Side-chain swaps in an antibody Fv modelled against an archaeal GIY-YIG nuclease family protein

The starting design was an antibody Fv posed across helices and neighbouring loops of an archaeal GIY-YIG nuclease family protein, whose sequence here may be a single domain. All structures and binding outcomes described were computed, and none was measured. Residues are numbered sequentially along each chain, not by an antibody scheme.

Target: MPKLHESDITGKITCHNVPEVSGVYLITDLNGEVLYVGHSDCLRRRIAYLESGTELHTASRLLINYQSKSEKAFAHWIICENYKARERQLKQKYNPPWNKK

Starting design: VH: QVHLVQSGSELKKPGASVKVSCKASGYSITDYPIKWVRQAPGQGLEWMGWIGVDEDSQAYAQGFTGRFVFSLDTSVDTAFLEISSLKTEDTGIYYCATDLFEFGPEPLSVKISESVWGRGTLVTVSS VL: QSVLTQPPSASGTPGQSVNISCSGSSSNIGGQYVYWYQQLPGTAPKLLIYRNDERPSGVPDRFSGSKSDTSASLAISGLRSEDEADYYCATTDYSLKAYLFGGGTKLTVL

Folding the sequences together gives this model.
Amino acid sequence: MPKLHESDITGKITCHNVPEVSGVYLITDLNGEVLYVGHSDCLRRRIAYLESGTELHTASRLLINYQSKSEKAFAHWIICENYKARERQLKQKYNPPWNKK
Amino acid sequence: QVHLVQSGSELKKPGASVKVSCKASGYSITDYPIKWVRQAPGQGLEWMGWIGVDEDSQAYAQGFTGRFVFSLDTSVDTAFLEISSLKTEDTGIYYCATDLFEFGPEPLSVKISESVWGRGTLVTVSS
Amino acid sequence: QSVLTQPPSASGTPGQSVNISCSGSSSNIGGQYVYWYQQLPGTAPKLLIYRNDERPSGVPDRFSGSKSDTSASLAISGLRSEDEADYYCATTDYSLKAYLFGGGTKLTVL
């Protein structure tokens, strides 16, 4: 599986620096293999909900189950206005397994 | 002072439609998604689904995919549940709810700062 | 029958402790977060426990949650008459892609 290219991202998730802007996010394993690509009108809100487990979002459901098995995942974001087009490009580039579930 | 204010009780005949409103105050409905929960008389809680503002932020539970429609009007911070072709078994209390989160002091940690439920809307469907 | 199984009733006397169980599977409790709700008669549900064992602000520490394997438990210590209510466990199921409530447990304080 293709690994995340650092040139594709604006930053990594640390909970205190996630911006309140629209964009694309990616979830990777510890080796940088891309598991999921998604978008949101507000990245900070979306990342909080993925971690909370209170929504039935595909990424949240899979992330929580993945980490319950002592596996580590990491989140990354891309700030962009055309996030739907960018999301499609990255889904095609990385072919993430969780987007198929 | 975050509140979800639901519209009042409804008495309907089978075959009619109803639209329940859930107005958010103290926050913007664009910030947190709304889930809908049904409780039939004397019964337990039943999750109906959820809706948020993002395009992929919507799902309906099994059994709620036909006559039940969630919608949002962000200009007035209000969520709606519309039920068409009402049946007597649709009788029950319909709740809207949301959870407000804040980031904790550690990376990727969140805590619920407030869990908010409307008081419920009784919908009675009777011939 | 509910996918999440709770005893239909529980009871205790003031000052005692009670546990309310919730049984599920590896596709829900085993790999997802468990939530507990209290519903007092004639009122909306109130969240007591989220993410297995965490309490929102304003919920006293005599309410505690835990899980092991595919089961969860709500413990209420120092039982009070105002704890008489219905209690629901809830979680997501990643296989069914659904949010699940247990059938509920009616707690009586004698």

In the starting model, heavy Asp54 and Asp56 of CDR-H2 formed salt bridges to target Arg46, while CDR-H3 lay along the target helix bearing Arg44, Ala48 and Tyr49. The light chain covered target Glu51 to Leu56, Arg61, Ile64 and Asn65. Each swap was made on the incumbent, the best design up to that point.

Trial 1. Light p.Ala98Gly had a neutral predicted effect. Both alanine and glycine at this CDR-L3 position only grazed target Leu56, so the methyl group probably contributed little. Light Thr92 lost its packing on the same leucine without evident cost, and the starting design remained the incumbent.

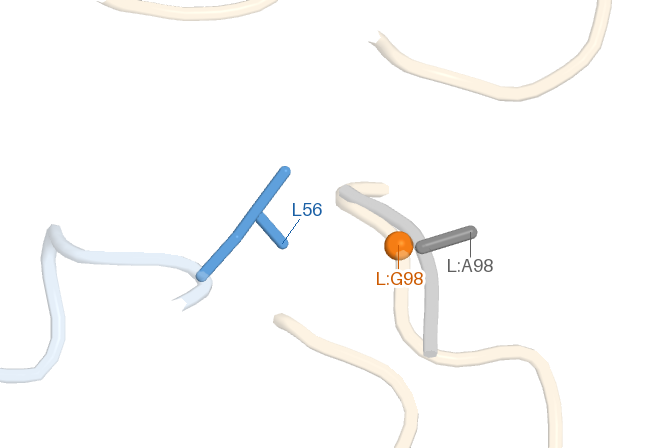
Light p.Ala98Gly beside target Leu56, with the old side chain gray, the new one orange and target residues blue. In every panel, a dashed line is a polar contact in that particular model; the text follows the consensus of the predictions, so the two can differ.

Trial 2. For heavy p.Phe103Val, the predicted effect was also neutral. Valine packed on target Arg44 and Ala48 as phenylalanine had, suggesting that this CDR-H3 site did not need an aromatic ring. The backbone hydrogen bond from heavy Gly104 to target His16 disappeared. The swap was not kept.

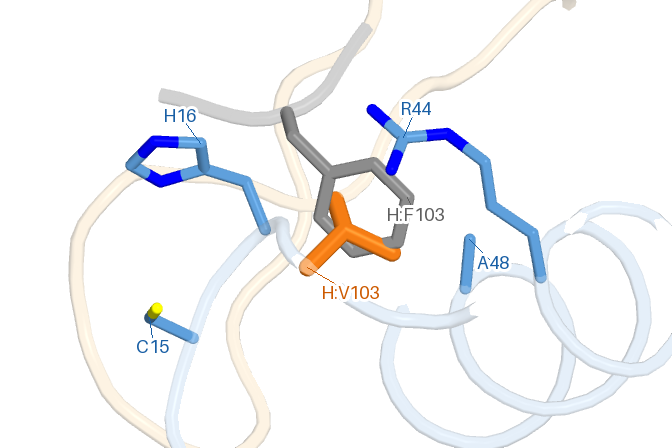
Heavy p.Phe103Val with target Cys15, His16, Arg44 and Ala48.

Trial 3. Heavy p.Val110Pro had a strongly negative predicted effect. Valine had rested on target Ala48, Glu51 and Ser52, whereas the proline variant could not be placed reliably. Proline restricts the backbone and removes its amide hydrogen, which may have distorted CDR-H3.

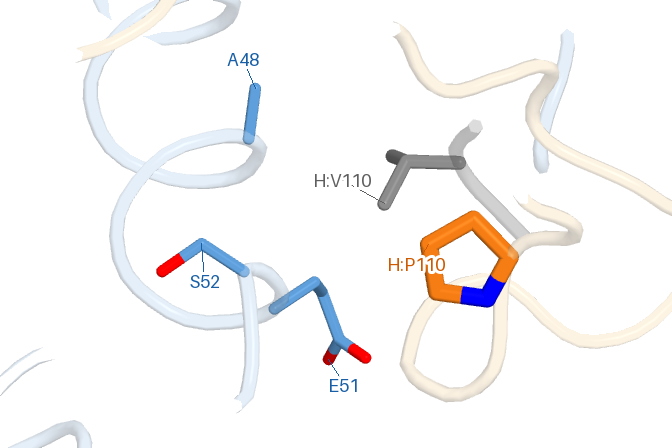
Heavy p.Val110Pro with target Ala48, Glu51 and Ser52.

Trial 4. With heavy p.Leu108Trp, the predicted effect was positive, and the variant became the incumbent. Leucine at this CDR-H3 position had packed on target Ile13. Tryptophan instead lay against target Glu51, Leu63, Ala73, Phe74 and Ala75 and hydrogen-bonded to the Ala73 backbone. Its broad ring and polar NH plausibly suited this largely hydrophobic patch, although some light-chain contacts were lost.

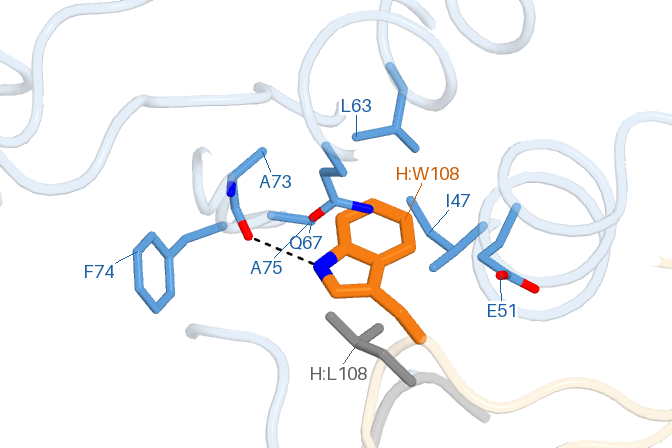
Heavy p.Leu108Trp with target Glu51, Leu63, Ala73, Phe74 and Ala75.

Trial 5. Heavy p.Asp54Glu was neutral in its predicted effect and was not adopted. The longer CDR-H2 acid kept the hydrogen bonds to target Ser40 and the Asp41 backbone, and the salt bridge to Arg46, but lost the bridge to Arg45. Heavy Asp56 also lost polar contacts, while light Tyr99 gained hydrogen bonds to the backbone of target Thr54 and Glu55. These changes may have offset one another.

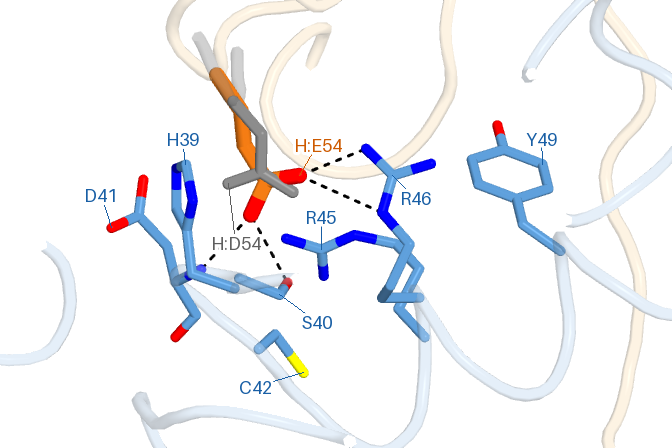
Heavy p.Asp54Glu with target Ser40, Asp41, Arg45 and Arg46.

Trial 6. The predicted effect of heavy p.Pro105Leu was negligible, leaving the incumbent in place. Proline and leucine each made only glancing contact with target Cys15 and His16, so this CDR-H3 side chain appeared to carry little of the interface.

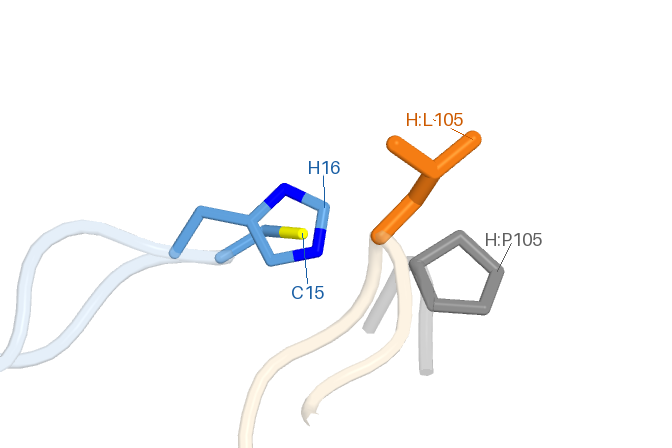
Heavy p.Pro105Leu with target Cys15 and His16.

Trial 7. Heavy p.Glu102Asp had a positive predicted effect and was carried forward. Glutamate at this CDR-H3 position had made no lasting contact, but aspartate formed a salt bridge with target Arg44. The shorter side chain probably held its charge in a better position, enough to outweigh the nearby like charge of target Glu20. Elsewhere, heavy Glu55 and Asp56 lost their salt bridges to target Lys84 and Arg46, respectively.

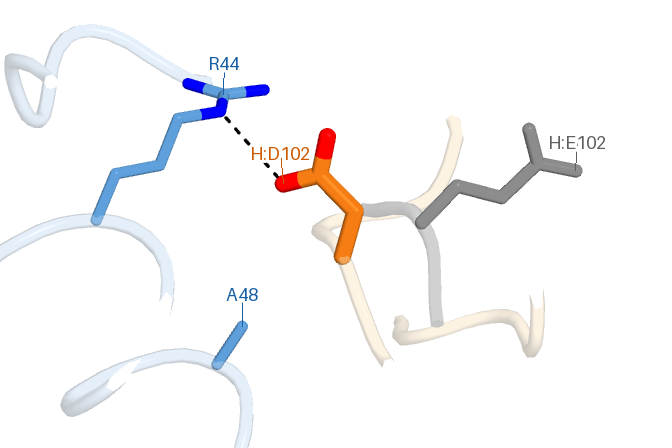
Heavy p.Glu102Asp with target Arg44 and Ala48.

Trial 8. For heavy p.Asp102Ser, the predicted effect was negative, and aspartate stayed. Uncharged serine lost the bridge to target Arg44 and found no steady partner. Together with the glutamate result, this suggested that the site needed both a negative charge and the right reach.

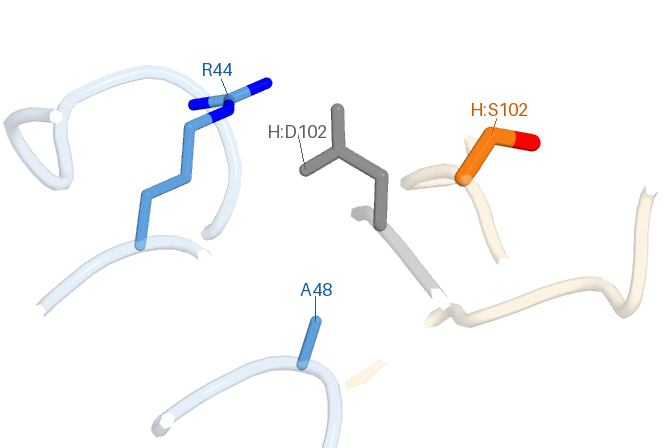
Heavy p.Asp102Ser with target Arg44 and Ala48.

Trial 9. A strongly negative predicted effect followed heavy p.Lys35Thr. This CDR-H1 lysine had only brushed target Thr54, yet the threonine variant had no dependable pose. So slight a contact did not explain the result.

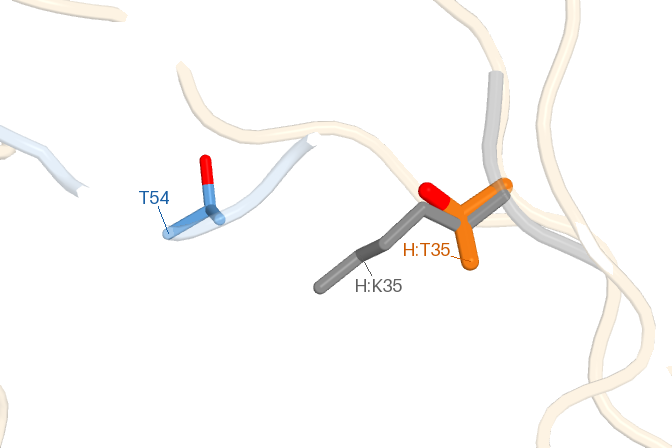
Heavy p.Lys35Thr, laid onto the earlier design's pose, with target Thr54.

Trial 10. Light p.Gly31Leu had a negative predicted effect. Glycine in CDR-L1 had skimmed target Ile64, Asn65 and Ser68, and leucine added only a faint contact with Lys69. The contacts gave no clear cause, though the loop may have relied on glycine's backbone freedom.

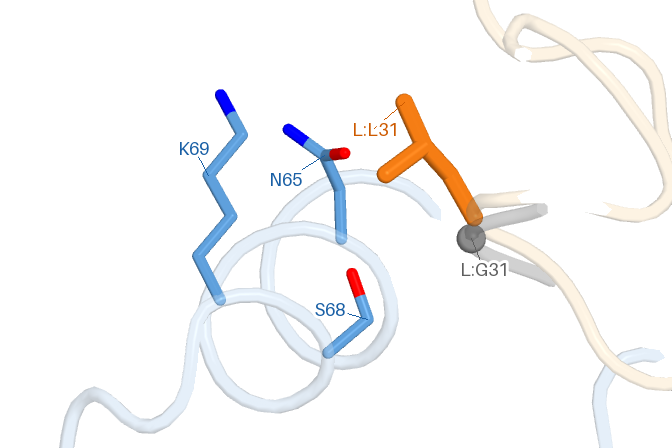
Light p.Gly31Leu with target Asn65, Ser68 and Lys69.

Trial 11. The predicted effect of heavy p.Asp99Thr was negative. Aspartate, at the base of CDR-H3, had lightly touched target Tyr49 and Thr54, while threonine made no persistent contact. That difference was small, so a role for the acid in supporting the loop seemed possible.

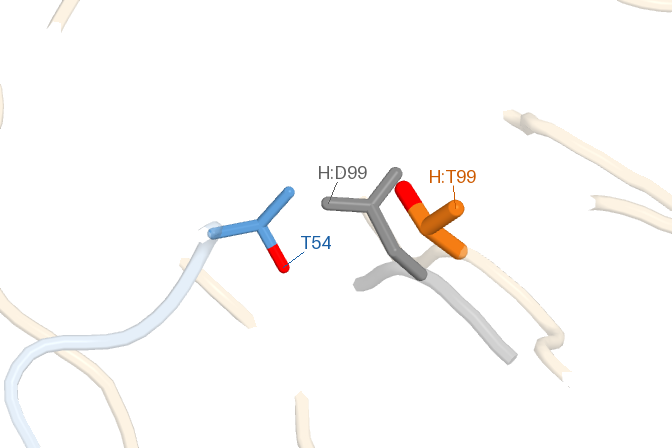
Heavy p.Asp99Thr with target Thr54.

Trial 12. Heavy p.Lys35Leu had a strongly negative predicted effect. The marginal contact with target Thr54 again gave way to a complex that could not be modelled with confidence. Since neither a small polar residue nor a hydrophobic one could stand in, lysine's charge or length probably mattered. The incumbent was unchanged.

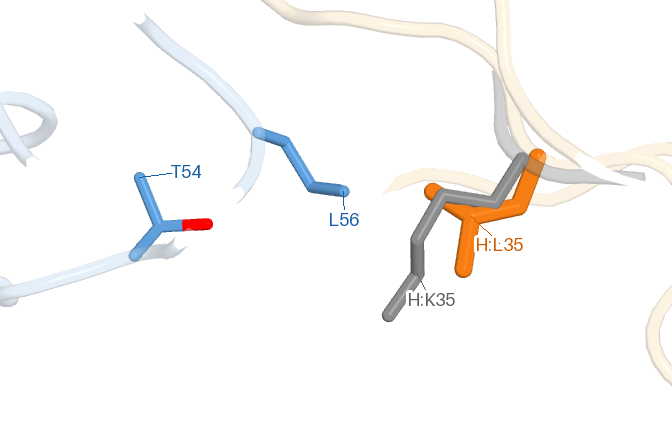
Heavy p.Lys35Leu with target Thr54 and Leu56.

Trial 13. With heavy p.Gly104Leu, the predicted effect was sharply negative. The glycine backbone had hydrogen-bonded to target His16, and leucine held no steady contact. That bond had been lost harmlessly in trial 2, so crowding or a strained CDR-H3 backbone was the likelier cause.

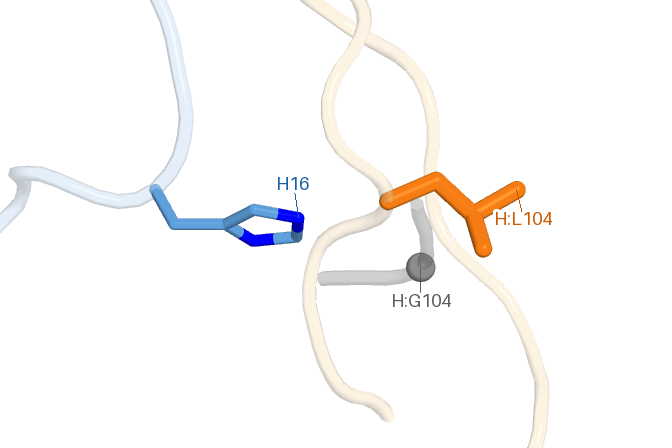
Heavy p.Gly104Leu with target His16.

Trial 14. Heavy p.Trp108Leu, reversing the swap of trial 4, had a neutral predicted effect. Leucine gave up the packing on target Glu51, Leu63, Phe74 and Ala75 and merely grazed Cys15, while heavy Glu55 regained its salt bridge to target Lys84. Tryptophan was retained, but its advantage appeared to depend on the surrounding design, which now included heavy Asp102.

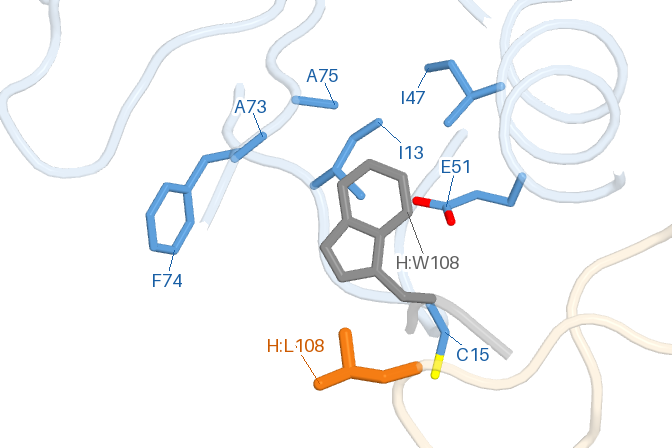
Heavy p.Trp108Leu with target Cys15, Glu51, Phe74 and Ala75.

Trial 15. For heavy p.Phe103Gln, the predicted effect was positive, giving a new incumbent. Phenylalanine had packed on target Ile13, Val18, Arg44, Ile47 and Ala48. Glutamine packed on target His16, Val18 and Arg44, and hydrogen-bonded to Arg44 and the backbone of Asn17 and Val18. Its amide probably satisfied polar groups that neither phenylalanine nor valine could. Heavy Glu55 also gained a hydrogen bond to target Tyr36.

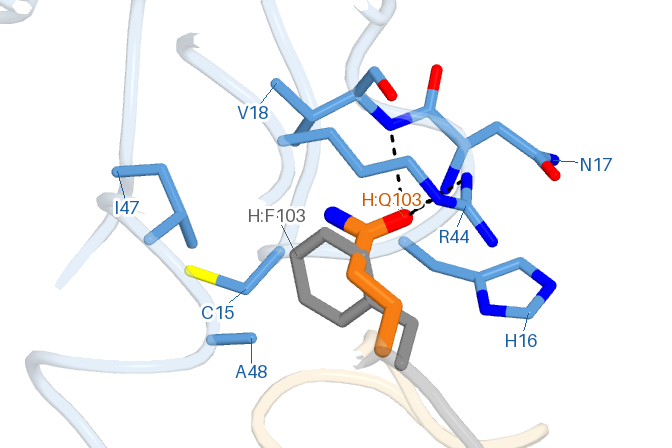
Heavy p.Phe103Gln with target His16, Asn17, Val18 and Arg44.

Trial 16. Heavy p.Glu106Tyr had a strongly negative predicted effect and was discarded. The CDR-H3 glutamate had only skirted target Cys15 and His16, and tyrosine made no stable contact. Heavy Glu55 lost its hydrogen bonds to target Tyr25 and Tyr36, hinting at a wider shift that the local contacts did not explain.

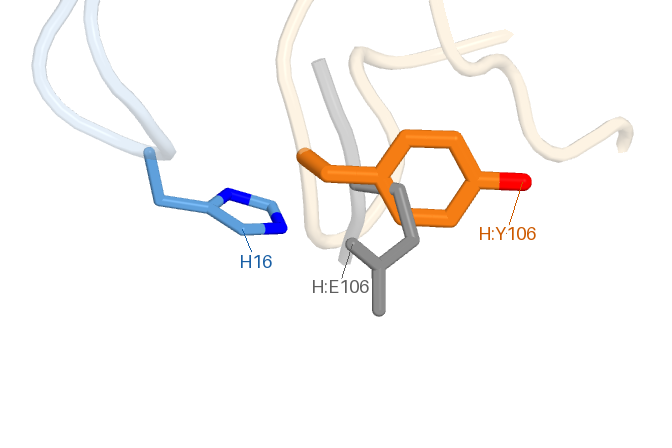
Heavy p.Glu106Tyr with target His16.

The best design overall was that of trial 15, carrying heavy p.Glu102Asp+p.Phe103Gln+p.Leu108Trp and an unchanged light chain. The combined predicted effect was strongly positive relative to the start, although the interface was modelled with only moderate confidence.

Final design: VH: QVHLVQSGSELKKPGASVKVSCKASGYSITDYPIKWVRQAPGQGLEWMGWIGVDEDSQAYAQGFTGRFVFSLDTSVDTAFLEISSLKTEDTGIYYCATDLFDQGPEPWSVKISESVWGRGTLVTVSS VL: QSVLTQPPSASGTPGQSVNISCSGSSSNIGGQYVYWYQQLPGTAPKLLIYRNDERPSGVPDRFSGSKSDTSASLAISGLRSEDEADYYCATTDYSLKAYLFGGGTKLTVL

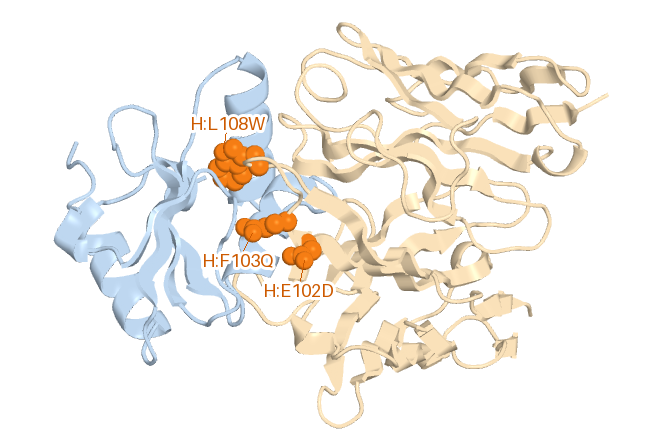
The whole final complex, with the target pale blue, the binder pale orange and the side chains that differ from the start as orange spheres.

Against this target, the predictions favored a short acid at heavy 102 for target Arg44, and an amide at heavy 103 for the backbone of target Asn17 and Val18. They also favored, less firmly, tryptophan at heavy 108 on the patch around target Leu63 and Phe74. Either acid served at heavy 54, facing target Ser40 and Arg46. Heavy Phe101 on target Tyr49, light Tyr33 and Tyr35 along target Glu51 to Thr54, and light Tyr94 on target Arg61 supplied aromatic packing, though none was varied.

The predictions disfavored proline at heavy 110, leucine in place of heavy Gly104 or light Gly31, and uncharged replacements for heavy Lys35, Asp99, Asp102 and Glu106. Several of these residues hardly touched the target, so sparse contact was a poor guide to which positions could be changed freely.